Designing a minibinder against bacterial large ribosomal subunit protein uL23

The target was bacterial large ribosomal subunit protein uL23, with this sequence: MKPASEIISRPILTEKASGLAETNKYVFEILPGADRAQVKTAIEAAFKVTVQKVNILIRKGKVRRSRLGGGAIYTESVSRRAIVTLKKGDVISLA

The starting minibinder was: SELRRRIREAARNGDIMGLMVAQINAVAGGDRDSLRLLEEYFERFAPSNPAAAKSLENVREILAQ

Backbone model:
Amino acid sequence: MKPASEIISRPILTEKASGLAETNKYVFEILPGADRAQVKTAIEAAFKVTVQKVNILIRKGKVRRSRLGGGAIYTESVSRRAIVTLKKGDVISLA
Amino acid sequence: SELRRRIREAARNGDIMGLMVAQINAVAGGDRDSLRLLEEYFERFAPSNPAAAKSLENVREILAQ
Repeated sequence: MKPASEIISRPILTEKASGLAETNKYVFEILPGADRAQVKTAIEAAFKVTVQKVNILIRKGKVRRSRLGGGAIYTESVSRRAIVTLKKGDVISLA
Repeated sequence: SELRRRIREAARNGDIMGLMVAQINAVAGGDRDSLRLLEEYFERFAPSNPAAAKSLENVREILAQ
């Protein structure tokens, strides 16, 4: 059985995510096959930090109506996010 | 491999954040070849980018194991 080789798509750098960093929480978009244990282990090893917990959230896509071409309806893609809580004193520098 | 292709692409574009994401994924997969490639590119960016300098330290530590 082959484990998934990729788990993180990108960091989330919104204004809300920046507020979470003040409490040692970091947000990443994750790939569909990733679970909390994989995220925790990979982040701890890559950044040499201690992860207290990982919360997984599902972002629902917005329902949109095209203004061109007669109003076709579509749903934007769904994304999964992980909120990673670090041990006090640990930080991840993402830029 | 696909991960190393993404690493080379990120390096070509100066995308340090993309390299850091690739580091997370290389660690997750136990992909030491990708970690060695990341070390090479982080060395190139470290003088001008503090995040790359920190990532270089981390990659070197992992590879020393």

Every structure and outcome described here was predicted by computation, and none was measured.

The first variant changed E to R at position 9, in the binder's first helix, where the glutamate had no lasting contact with the target. Computed binding stayed about level, and the starting design remained the template. The arginine found no partner either, which probably explains why reversing the charge mattered so little.

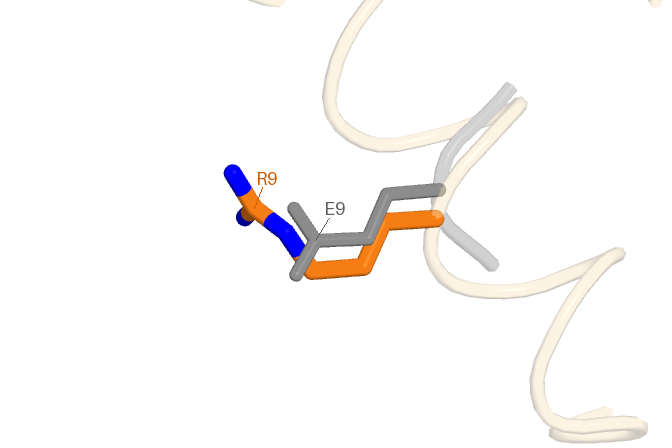
E to R at position 9, with the old side chain gray and the new one orange; target residues, blue in other close-ups, are too distant to appear. Here and below, any dashes link polar atoms that lie close in one sampled model; only those that persist from model to model count as bonds in the text.

In helix 4, E to D at position 61 was paired with I to L at 62. E61 had rested against target K48, while I62 grazed target A45 and A46. Computed binding went up, and this variant became the template. D61 formed a salt bridge with K48, L62 settled against A45, and binder M17 and M20 picked up target L94 and F47, respectively. Either charge pairing or closer packing could have been responsible.

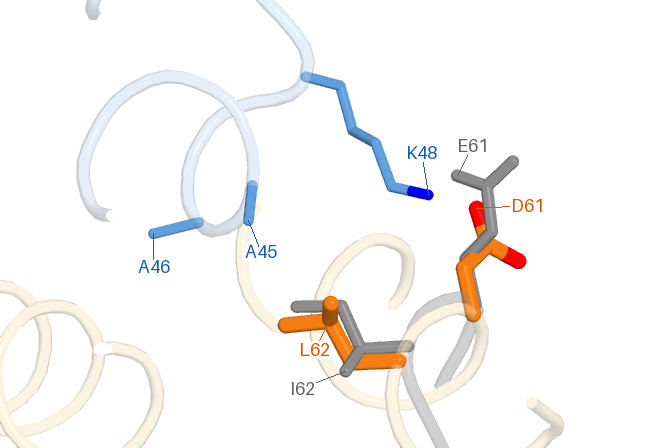
E to D at position 61 and I to L at 62, beside target A45, A46 and K48.

Next came E to R at position 2, E to H at 43 and S to H at 55, all replacing residues without a steady hold on the target. The combination was predicted to be advantageous and was carried forward. Of the new residues, only H55 engaged the target, lying against F47 and S93 and hydrogen bonding to the S93 backbone. Binder M17 also reached target A95, though Q23 lost its packing and N58 its hydrogen bond at target A46. Histidine's longer reach and polar ring offer a plausible explanation, but it was never introduced alone.

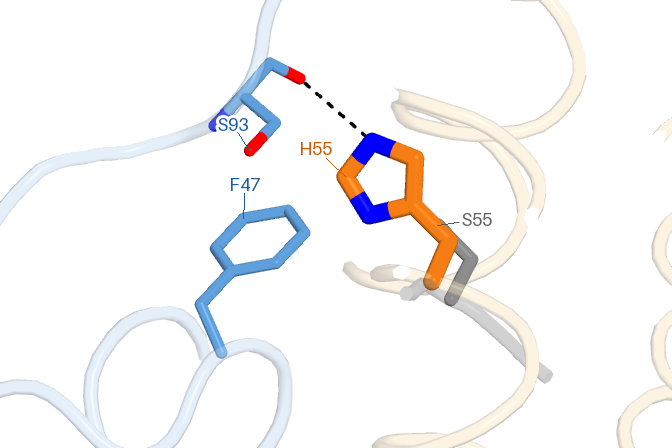
S to H at position 55, with target F47 and S93.

N to R at position 13 replaced a helix 1 asparagine that had no regular target partner. The variant scored about even with the template and was not kept. Even the longer arginine made no persistent contact.

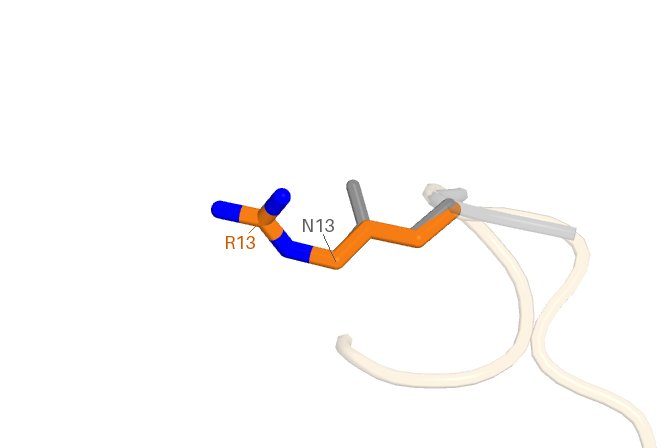
N to R at position 13, with no target residue close enough to draw.

In helix 2, Q to L at position 23 replaced a glutamine that hydrogen bonded to the backbone of target A46. This variant was expected to be a stronger binder and became the template. Leucine packed against A46, and binder N58 regained its hydrogen bond to that residue's backbone. The site apparently preferred a division of labor, with leucine covering the nonpolar alanine and asparagine satisfying its backbone.

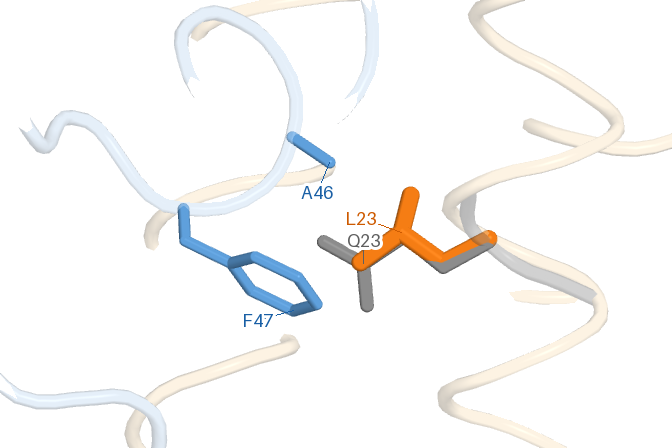
Q to L at position 23, next to target A46 and F47.

Y to H at position 41 altered a helix 3 residue with no sustained target contact. The substitution was predicted to be tolerated, without a gain, so the template stood. Histidine likewise stayed out of the interface, presumably why little changed.

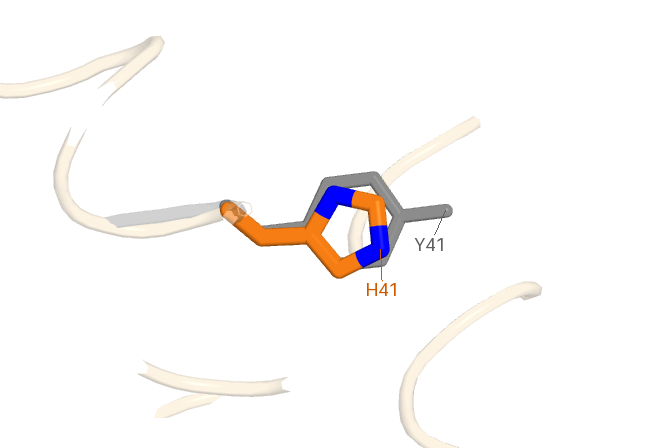
Y to H at position 41, with no target residue within drawing range.

Another variant combined N to Y at position 25 with A to N at 28. N25 had leaned on target E6 and hydrogen bonded to the backbone of target I7 and I8, while A28 sat against I7. Computed binding went down sharply, and the pair was discarded. The binder could not be placed reliably, leaving no new contacts to interpret. Tyrosine probably could not reproduce the amide's backbone bonds, though crowding at 28 may also have contributed.

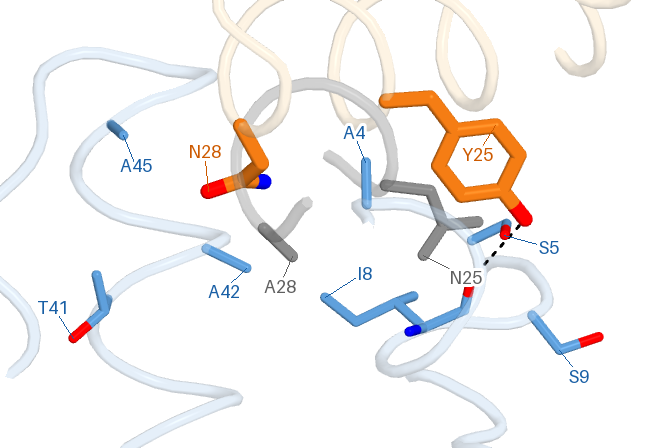
N to Y at position 25 and A to N at 28, with target residues including S5, I8, S9 and A42.

M to F at position 17 came with G to S at 29. The methionine had stretched across target P11, L13, L94 and A95, and the glycine just brushed target S5. This variant scored below the template, which was retained. F17 kept the other partners but lost P11, while S29 made fuller contact with S5. A rigid ring may follow this nonpolar patch less well than flexible methionine, although the serine's effect could not be separated.

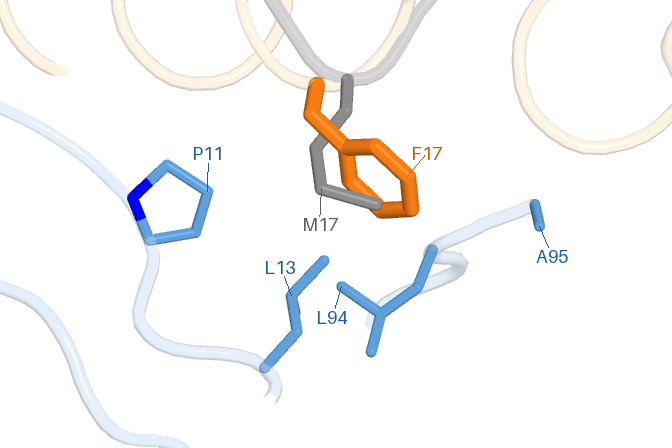
M to F at position 17, among target P11, L13, L94 and A95.

L to Q at position 23 and A to S at 28 changed residues that lay against target A46 and I7, respectively. The result was expected to be a weaker binder and was set aside. Q23 again bonded to the A46 backbone, and binder N58 again lost its bond there. S28 stayed against I7 and added a hydrogen bond to the backbone of target S5. Given the earlier single substitution at 23, giving up leucine was the likely cost, and the serine's new bond did not make up for it.

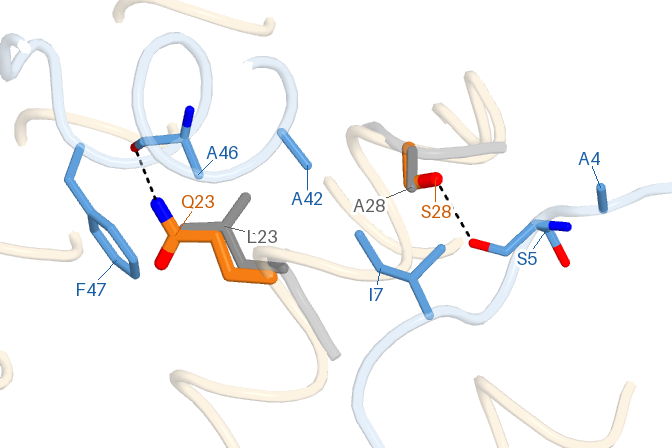
L to Q at position 23 and A to S at 28, with target S5, I7, A42, A46 and F47.

E to R at position 40 was then combined with L to I at 62. E40 had no stable target contact, and L62 by now only skimmed target A45 and A46. Computed binding was essentially unchanged, as was the choice of template. R40 did not engage, and I62 touched the same alanines just as lightly, suggesting little preference between the isomers.

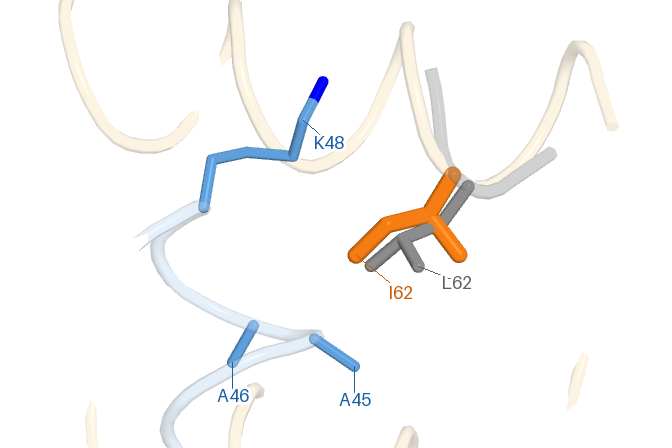
L to I at position 62, near target A45, A46 and K48.

E to R at position 40 was also made alone, replacing the same unengaged helix 3 glutamate. It scored level with the template and was not adopted. Arginine again found no steady partner, which supported reading both halves of the preceding pair as neutral.

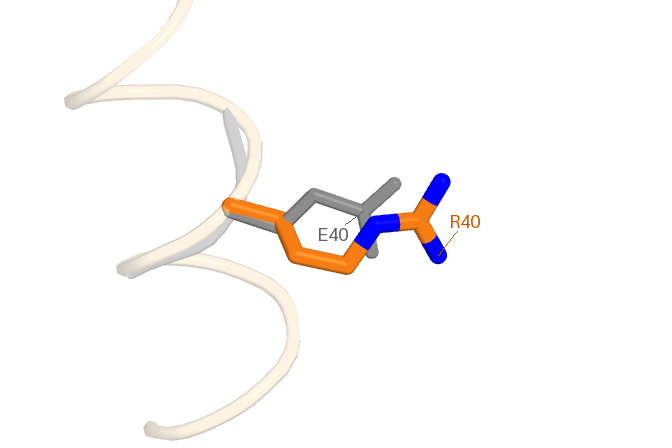
E to R at position 40, with no target residue near enough to show.

The next variant carried N to M at position 25, K to A at 54 and N to V at 58. N25 had bonded to the backbone of target I7 and I8, K54 had lightly touched target S93, and N58 had bonded to the target A46 backbone while resting on F47. The set was predicted to be severely damaging and was dropped. No trustworthy binding arrangement emerged. Neither the methionine nor the valine side chain can donate those hydrogen bonds, so losing polar anchors was the likely cause, though the individual shares were unresolved.

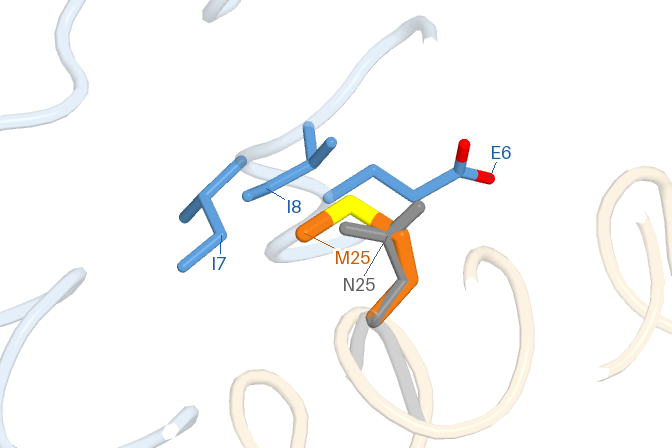
N to M at position 25, with the variant laid onto the template's pose beside target E6, I7 and I8.

A to L at position 51 accompanied L to M at 62. A51 had nestled against target S93 and A95, with L62 at the fringe of target A45 and A46. Computed binding went down, leaving the template in place. Both new residues kept the same partners, so local contacts did not explain the decline. Farther away, binder V21 lost target P11 and binder I24 lost target I7 and F28, hinting that added bulk on helix 4 disturbed the seating of helix 2.

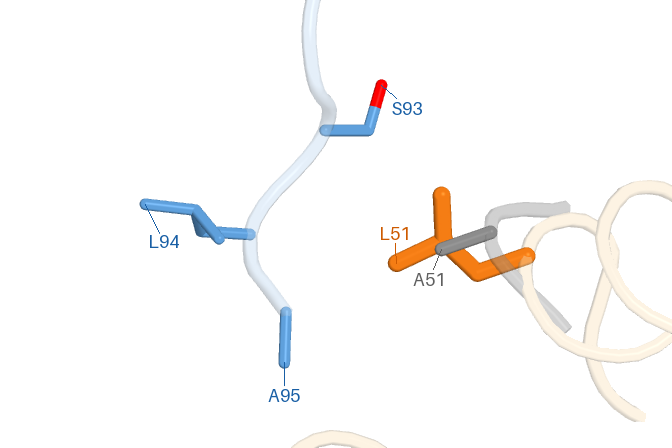
A to L at position 51, alongside target S93, L94 and A95.

A to M at position 28, G to H at 29 and H to V at 55 were made together. A28 had contacted target I7, G29 had grazed target S5, and H55 had held target F47 and S93. The variant scored far below the template and was rejected. The binder shifted, bringing M28 onto target A34 and A42 and H29 onto target L31. V55 kept F47 but lost S93 and its backbone bond. Larger side chains at 28 and 29 may have displaced the binder, with the missing hydrogen bond adding to the cost.

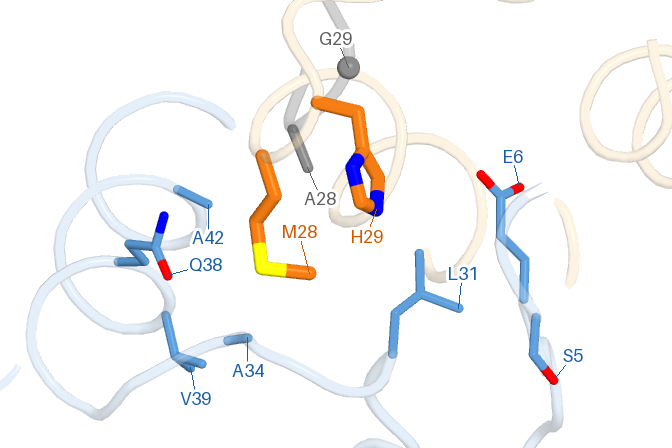
A to M at position 28 and G to H at 29, with target residues including S5, L31, A34 and A42.

M to L at position 17 was tried with V to Y at 21. M17 had spanned target P11, L13, L94 and A95, and V21 had fitted against target I8 and P11. This was expected to be a much weaker binder, and the template was kept. L17 retained only L94, whereas Y21 touched target I8, R10, P11 and F28. Branched leucine perhaps lacked methionine's reach, or tyrosine was too bulky to sit comfortably despite its wider contacts.

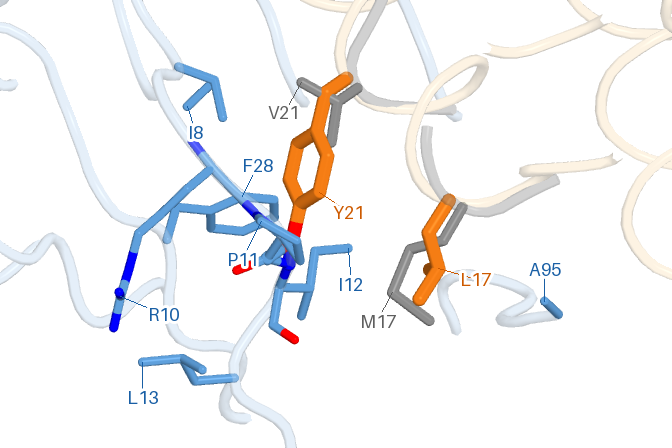
M to L at position 17 and V to Y at 21, with target I8, R10, P11, L13 and F28.

A further variant changed R to E at position 2, R to P at 6 and L to E at 23. R2 had made glancing contact with target E6, R6 had formed a salt bridge with it, and L23 had covered target A46. Computed binding went down steeply, and the substitutions were not retained. The binder moved, with E2 just reaching target A4 and S5, P6 making no steady contact, and E23 still against A46. The lost salt bridge, a proline within a helix and a charge on a nonpolar surface could each have contributed.

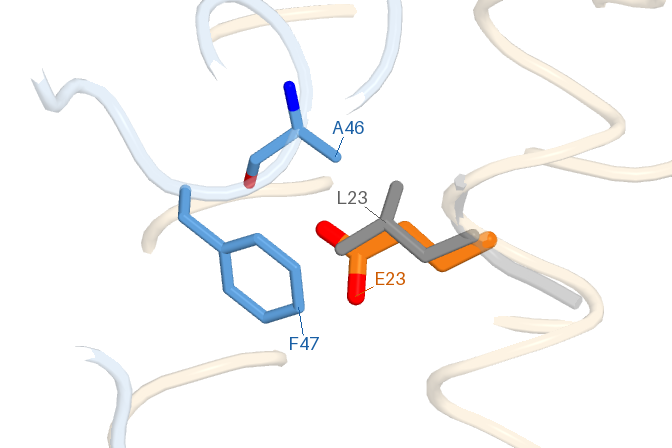
L to E at position 23, beside target A46 and F47.

The best design overall carried E to R at position 2, Q to L at 23, E to H at 43, S to H at 55, E to D at 61 and I to L at 62. It scored far above the starting design, and its interface was predicted with confidence. Its sequence was: SRLRRRIREAARNGDIMGLMVALINAVAGGDRDSLRLLEEYFHRFAPSNPAAAKHLENVRDLLAQ

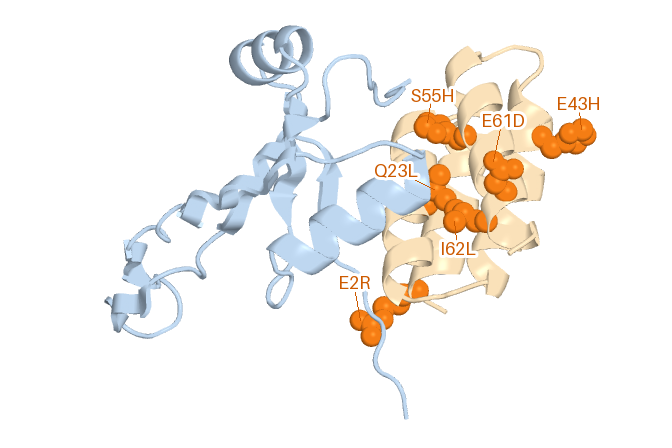
The final complex, with the target pale blue, the binder pale orange and the side chains that differ from the start as orange spheres.

The predictions favored a largely nonpolar face on binder helix 2: flexible M17 across target P11, L13, L94 and A95, M20 on F47, compact V21 on I8 and P11, I24 among I7, I8, F28, I43 and F47, and L23 and V27 over A46. Leucine at 23 was the only gain isolated by a single substitution. Around that face, they favored side chains that hydrogen bond to the target backbone, namely binder N25 to I7 and I8, H55 to S93 and N58 to A46, along with a positive R6 opposite target E6. Binder D61 may have helped, but its salt bridge was not among the final contacts.

Substitutions at binder positions 9, 13, 40 and 41 made little predicted difference, and leucine or isoleucine served at 62. The changes to avoid, inferred mostly from combined substitutions, were removing the backbone bonds at 25, 55 or 58, replacing M17, adding bulk at 21, 28, 29 or 51, putting a polar or charged residue at 23, and exchanging R6 for proline.